# Side-chain choices in a minibinder for L-rhamnose mutarotase

The target, L-rhamnose mutarotase: MERVCFLLRVRADRLDEYRERHRAVWSEMREALVECGWGNYTLFLRADGLLVGYLECEDFAAAQRCMEARAVNARWQAEMAPFFELPTGDRPGSDPAAPGRGAEEAAGTVFERLEEVFHLA

The starting minibinder, 66 residues long: LEELRRAVETYRELAERYGPGYVRRYVEALLRETERLMEAGEDEEDEEYKEVLRESRRALREILNQ

Predicted complex (target, then binder):
Amino acid sequence: MERVCFLLRVRADRLDEYRERHRAVWSEMREALVECGWGNYTLFLRADGLLVGYLECEDFAAAQRCMEARAVNARWQAEMAPFFELPTGDRPGSDPAAPGRGAEEAAGTVFERLEEVFHLA
Amino acid sequence: LEELRRAVETYRELAERYGPGYVRRYVEALLRETERLMEAGEDEEDEEYKEVLRESRRALREILNQ
């Protein structure tokens, strides 16, 4: 069991549309997330665009790779790309998520994973 | 099908900006699905539907071949 918490940044000028799109996440996308082991997957959005994601899974790297193989995910990530602040810098090589993390960037978003420091069962 | 067209355009732009490796797995997943739909839909009467699939396959292959 892994508990995963991550941060992303939604463009401040696109917050209302981002909320609207997540009121009706495609059924095929929801099915893919379940099949790939994304449990209790929840997204929280702060008014300034900070997006906090939480999920539970057996192996997060495997859960991400499972989604990467799904065409529905590729379509969804393309739909979502305009809502996020893109990596800064002129080239991918200047991004802190350099080649050692390329698989996660190839999953469509660059995100900051937070450390779990307390859990009460 | 409109979702597929938009996805192809988005990944073309991202590949141009960050290189095809940045989007390779997404593009590969879309290409597999596009080819599967073309095979399943050989008897499809909607010619626009089939043309969109052919265009998408071509574009996805171009992205991977960069």

The target site centres on an alanine-rich, largely helical stretch from Glu68 to Pro82, with Trp26 and the loop from Pro87 to Pro92 alongside. The binder meets it with helices 1 and 2. All structures and outcomes here are computed predictions about the interface, not measurements. Each mutant is compared with the parent sequence, the best design up to that point.

## 1. Positions 22 and 25

What follows from changing tyrosine 22 to valine and arginine 25 to phenylalanine in helix 2?

The mutant ranks lower. Phenylalanine cannot keep Arg25's salt bridge to target Glu68, a plausible cause, while Val22 only grazes target Ala103. The binder shifts, losing Tyr18's packing against target Pro92 and Arg32's hydrogen bond to the backbone of target Ala69.

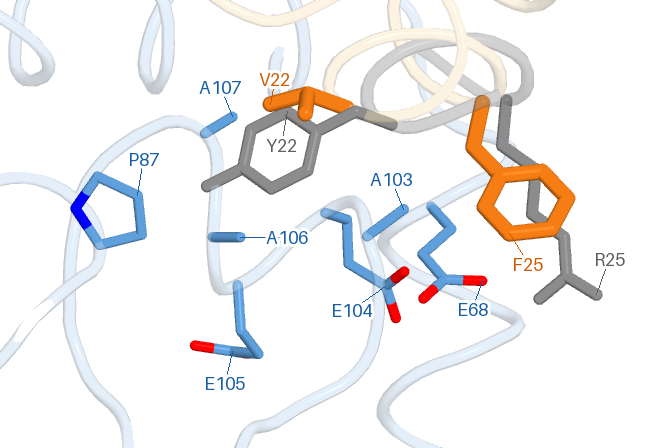
Tyrosine 22 to valine and arginine 25 to phenylalanine, with old side chains gray, new ones orange, and target residues including Glu68 and Ala103 blue. Here and below, any dashes link polar atoms that lie close in one sampled model; some don't hold up in repeat predictions, and the text doesn't count them.

## 2. Positions 26 and 29

How do tyrosine 26 to glutamine and alanine 29 to serine fare in helix 2?

The pair is far inferior by the score, with no reliable placement. In the parent sequence, binder Tyr26 rests against target Ala74 and Gln77, and Ala29 against target Ala69. More polar replacements may suit these alanines poorly.

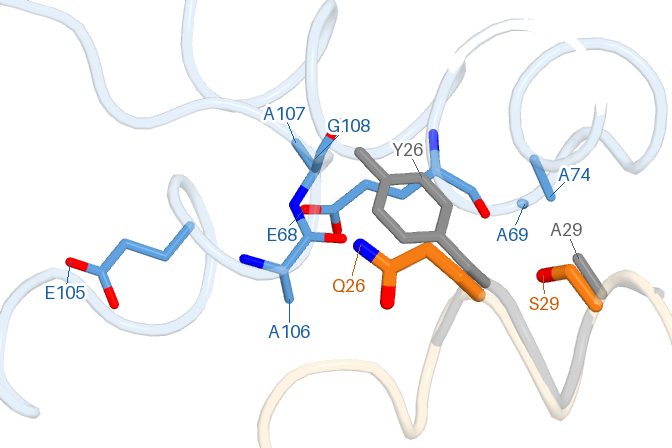
Tyrosine 26 to glutamine and alanine 29 to serine, overlaid on the parent pose near target Ala69 and Ala74.

## 3. Positions 7 and 11

What about alanine 7 to phenylalanine with tyrosine 11 to histidine, in helix 1?

This mutant ranks far lower, and its position is uncertain. Binder Ala7 normally fits against target Arg75, while Tyr11 lies on target Ala74 and Ala78 and hydrogen-bonds to their backbone. Crowding at 7 or shorter reach at 11 could be responsible.

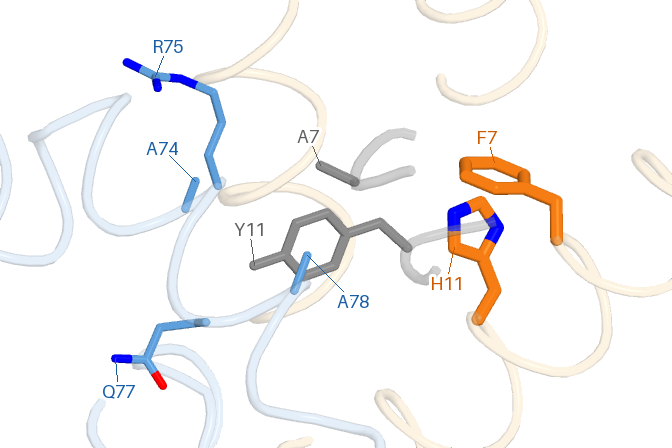
Alanine 7 to phenylalanine and tyrosine 11 to histidine, overlaid on the parent pose near target Ala74, Arg75 and Ala78.

## 4. Position 11

What does tyrosine 11 to asparagine do alone?

It is far inferior by the score, leaving no dependable binding arrangement. Asparagine can hydrogen-bond, but probably lacks the length and ring surface to cover target Ala74 and Ala78.

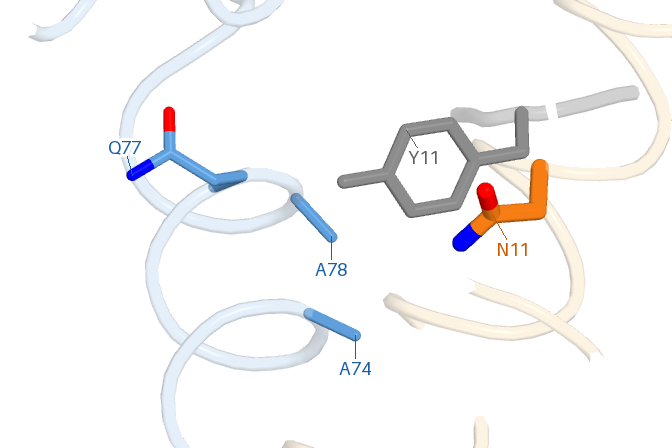
Tyrosine 11 to asparagine beside target Ala74, Gln77 and Ala78.

## 5. Positions 22 and 30

How does helix 2 respond to tyrosine 22 to methionine plus leucine 30 to glutamine?

The mutant ranks about level, so the parent sequence stays. In a different pose, Met22 lies against target Ala78, whereas Tyr22 has no steady partner. Gln30 only brushes target Ala69, giving up leucine's packing on target Ala74 and Arg75. Gain and loss may cancel.

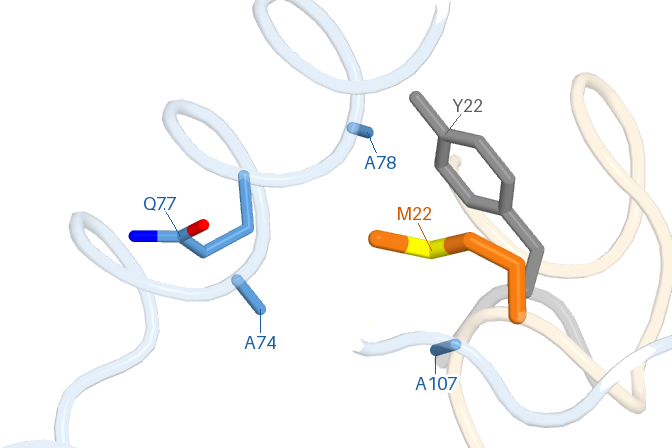
Tyrosine 22 to methionine near target Gln77 and Ala78, with the old binder overlaid on the new pose.

## 6. Positions 26 and 33

Where do tyrosine 26 to tryptophan and glutamate 33 to isoleucine leave the design?

It ranks far lower and cannot be placed with confidence. These helix 2 substitutions enlarge the ring facing target Ala74 and Gln77 and remove a charge beside target Ala71. Either could disturb the fit.

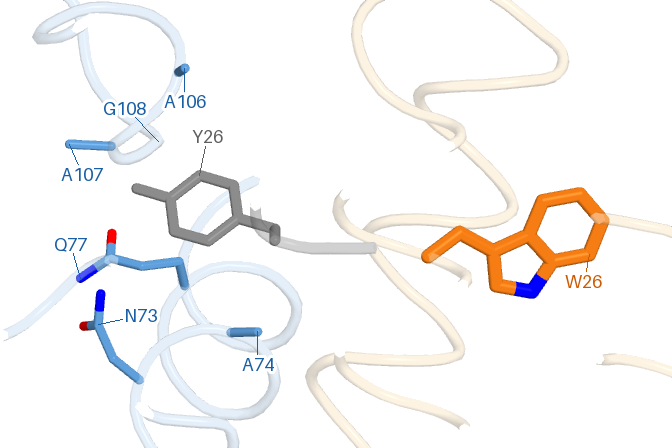
Tyrosine 26 to tryptophan, overlaid on the parent pose near target Ala74 and Gln77.

## 7. Positions 14 and 22

What comes of leucine 14 to tyrosine in helix 1, with tyrosine 22 to leucine?

The mutant is superior by the score and becomes the parent sequence. Neither old residue contacts the target steadily. Tyr14 now meets target Ala81 and hydrogen-bonds to its backbone, while Leu22 grazes target Asp90 and Tyr18 leaves target Pro92. Tyr14's ring and hydroxyl plausibly help, though the substitutions are not tested separately.

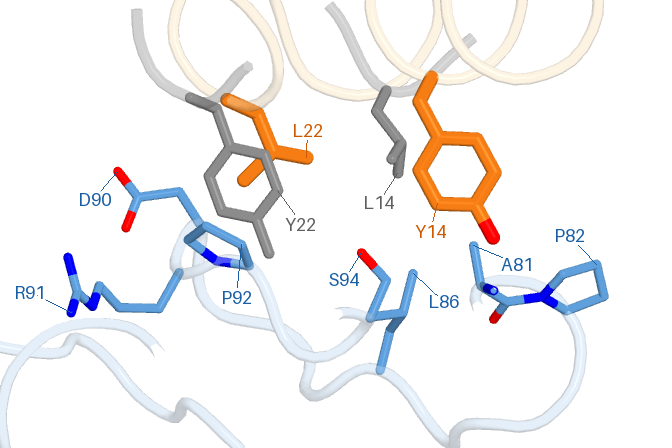
Leucine 14 to tyrosine and tyrosine 22 to leucine near target Ala81, Asp90 and Pro92.

## 8. Positions 22 and 25

How do leucine 22 to tryptophan and arginine 25 to asparagine compare?

Together they rank lower. The binder shifts, and Trp22 trades a glancing contact with target Asp90 for equally light ones with target Pro87 and Arg91. Short, neutral Asn25 loses the salt bridge to target Glu68, which again may matter.

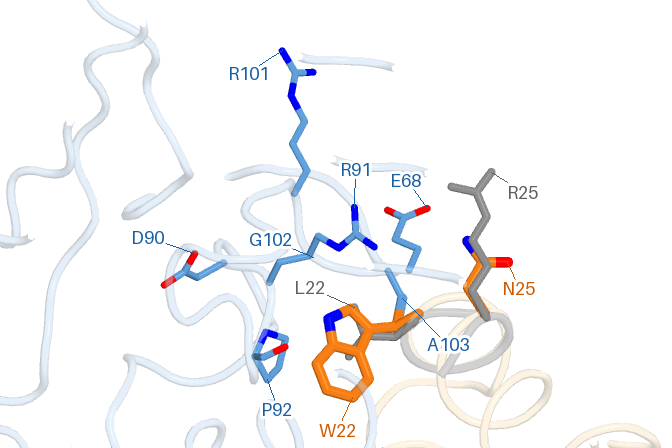
Leucine 22 to tryptophan and arginine 25 to asparagine near target Glu68, Asp90 and Arg91.

## 9. Position 26

What is the effect of tyrosine 26 to valine?

The result is far inferior by the score, with no trustworthy pose. Valine is probably too short to replace the ring against target Ala74 and Gln77, and its branched shape is less suited to helices.

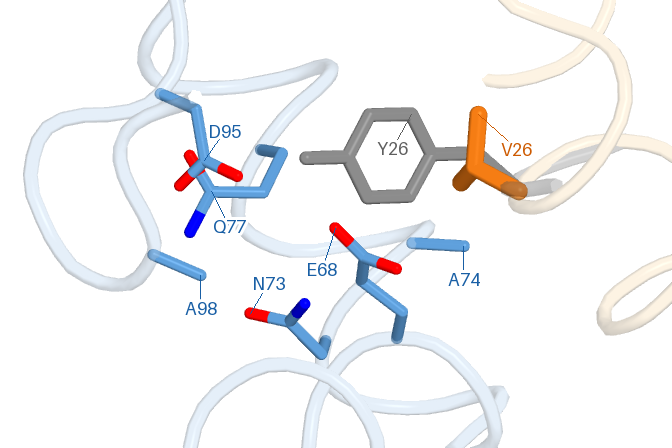
Tyrosine 26 to valine, overlaid on the parent pose near target Ala74 and Gln77.

## 10. Position 26

How does tyrosine 26 to tryptophan fare by itself?

It ranks lower. The new ring still covers target Ala74 and Gln77, but the binder moves, perhaps to accommodate the extra bulk.

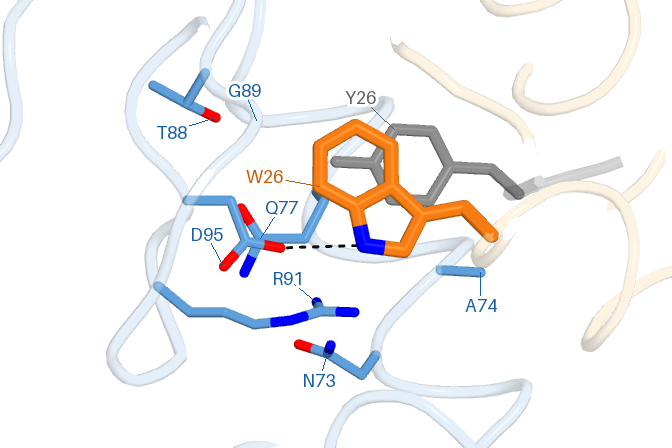
Tyrosine 26 to tryptophan beside target Asn73, Ala74 and Gln77.

## 11. Position 11

What happens on changing tyrosine 11 to isoleucine?

The mutant ranks far lower and finds no convincing placement. Isoleucine is hydrophobic but has neither a flat ring nor a hydroxyl for target Ala74 and Ala78, suggesting that hydrophobicity alone is insufficient.

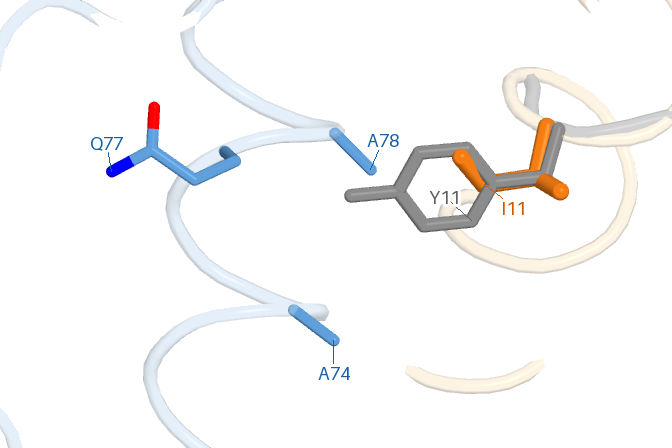
Tyrosine 11 to isoleucine, overlaid on the parent pose near target Ala74 and Ala78.

## 12. Positions 11 and 22

What if tyrosine 11 to isoleucine accompanies leucine 22 to tyrosine?

This too is far inferior by the score, and the pose remains uncertain. Restoring binder Tyr22, where leucine only skims target Asp90, apparently cannot offset losing Tyr11.

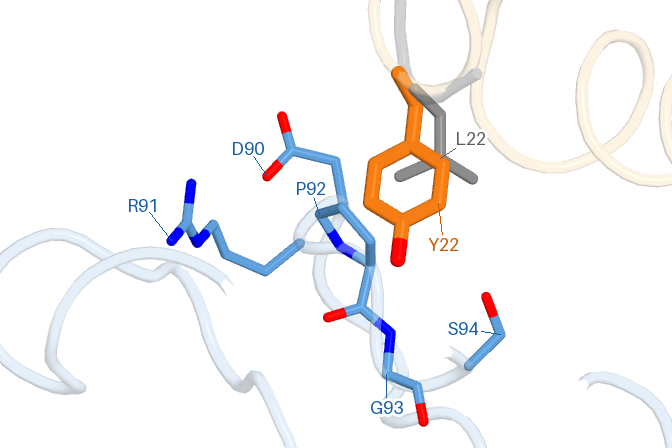
Leucine 22 to tyrosine, overlaid on the parent pose near target Asp90, Arg91 and Pro92.

## 13. Position 11

How does tyrosine 11 to asparagine fare in the present parent sequence?

Once more it ranks far lower, without a reliable pose. Even with Tyr14 available, the binder seems to depend on Tyr11's contacts with target Ala74 and Ala78.

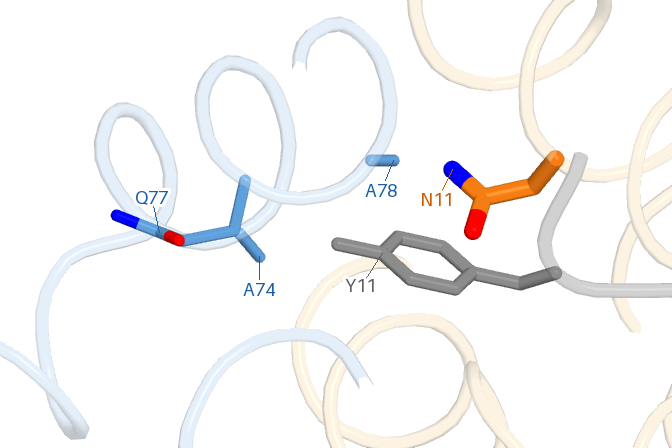
Tyrosine 11 to asparagine near target Ala74, Gln77 and Ala78.

## 14. Position 26

What does tyrosine 26 to arginine bring?

This mutant is inferior by the score. Arginine keeps the packing against target Ala74 and Gln77 and adds a salt bridge to target Glu68, so the contacts do not explain the drop.

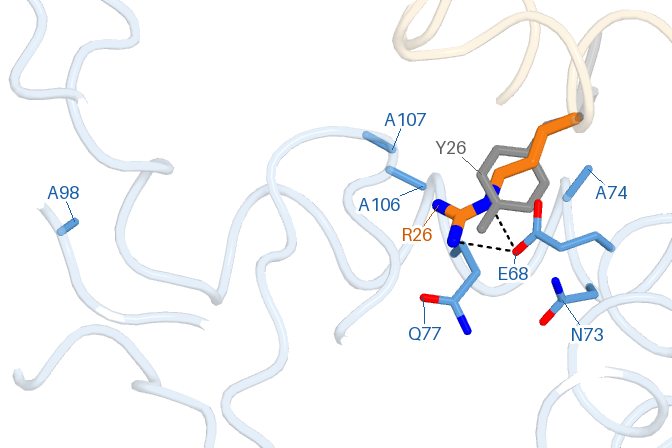
Tyrosine 26 to arginine beside target Glu68, Ala74 and Gln77.

## 15. Position 3

What follows a charge reversal in helix 1, glutamate 3 to arginine?

The mutant ranks higher and is carried forward. Binder Arg3 still leans on target Trp26 but loses glutamate's salt bridge to target Arg75, while binder Leu30 gains packing against target Ala71. That packing may help, as may arginine's ability to lie against aromatic rings.

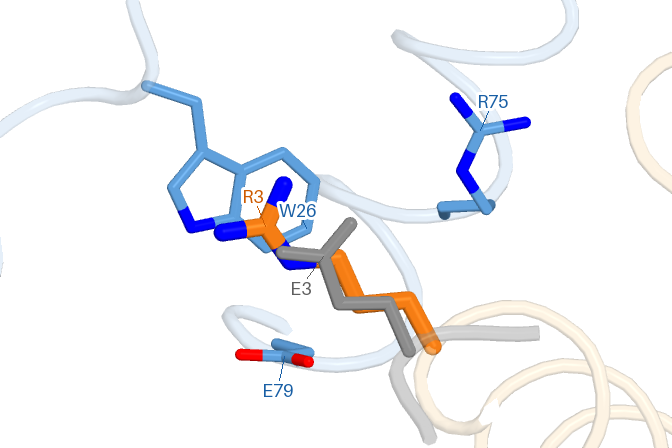
Glutamate 3 to arginine near target Trp26, Arg75 and Glu79.

## 16. Position 6

And a reversal one turn along, arginine 6 to glutamate?

It is far inferior by the score, with no credible placement. Binder Arg6 forms a salt bridge with target Glu79, and glutamate likely turns that attraction into repulsion.

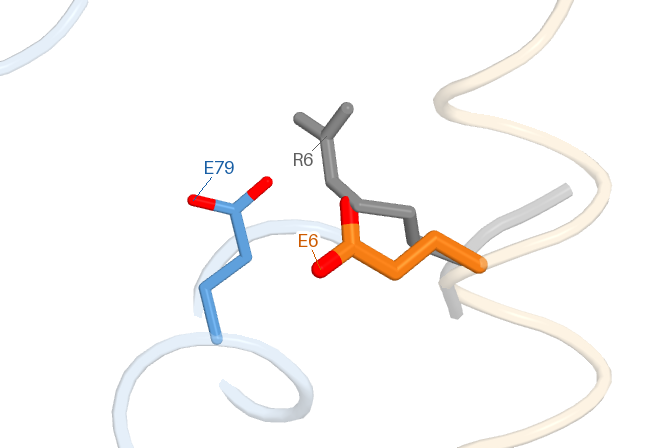
Arginine 6 to glutamate, overlaid on the parent pose beside target Glu79.

## 17. Positions 23 and 36

How do valine 23 to tyrosine and arginine 36 to glutamate fare in helix 2?

The pair is superior by the score, and both are kept. Val23 has no steady partner, but Tyr23 hydrogen-bonds to the backbone of target Thr88 and lies against target Gly89 and Asp90. The pose shifts, bringing binder Tyr14, Tyr18 and Leu22 onto target Pro87. Those tyrosines leave target Leu86, and Leu30 leaves target Ala71. Position 36 has no lasting contact before or after, so Tyr23 is the likelier contributor, though a charge effect cannot be excluded.

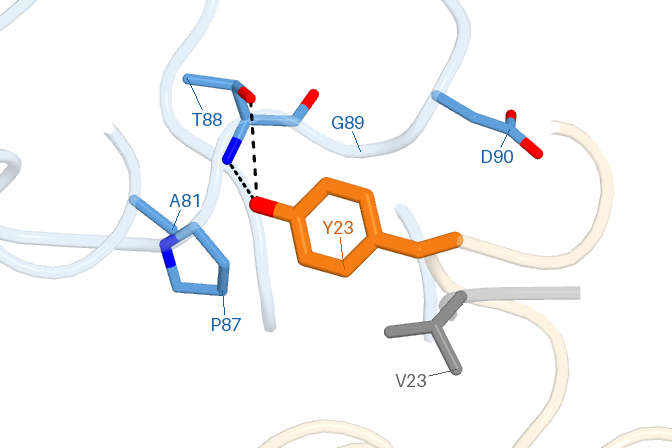
Valine 23 to tyrosine beside target Pro87, Thr88, Gly89 and Asp90.

## The resulting design

The best design overall: LERLRRAVETYREYAERYGPGLYRRYVEALLRETEELMEAGEDEEDEEYKEVLRESRRALREILNQ

It carries Arg3, Tyr14, Leu22, Tyr23 and Glu36, ranks far higher than the start, and has a confidently predicted interface.

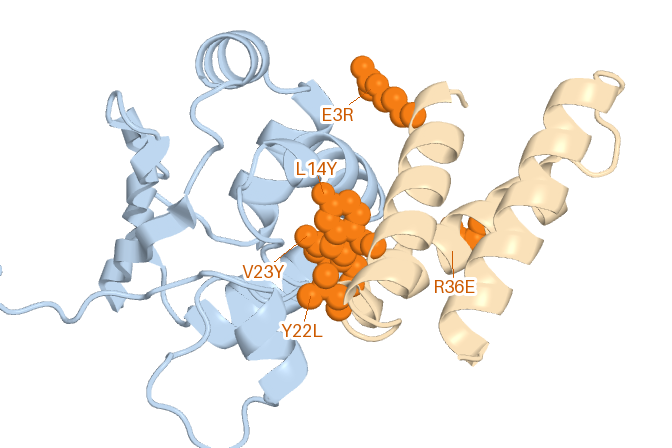
The whole final complex, with the target pale blue, the binder pale orange, and side chains that differ from the start as orange spheres.

## What this target wants

The predictions favor tyrosines against the target's small residues and exposed backbone. Binder Tyr11 covers target Ala74 and Ala78, and binder Tyr26 covers target Ala74 and Gln77. Every replacement tried at either position ranks lower. Tyr14 at target Ala81 and Tyr23 at the target's Thr88 to Asp90 loop extend the pattern, although each arrives with a second substitution.

Around this core, the predictions favor arginine at binder positions 3, facing target Trp26, and 6, facing target Glu79. They probably also favor Arg25 opposite target Glu68, though it is only changed in double mutants. Position 22 appears more tolerant, with leucine against the target loop in the best design.

The changes to avoid, for predicted binding, are shrinking Tyr11, exchanging Tyr26 for a smaller, bulkier or charged side chain, and placing a negative charge opposite target Glu79.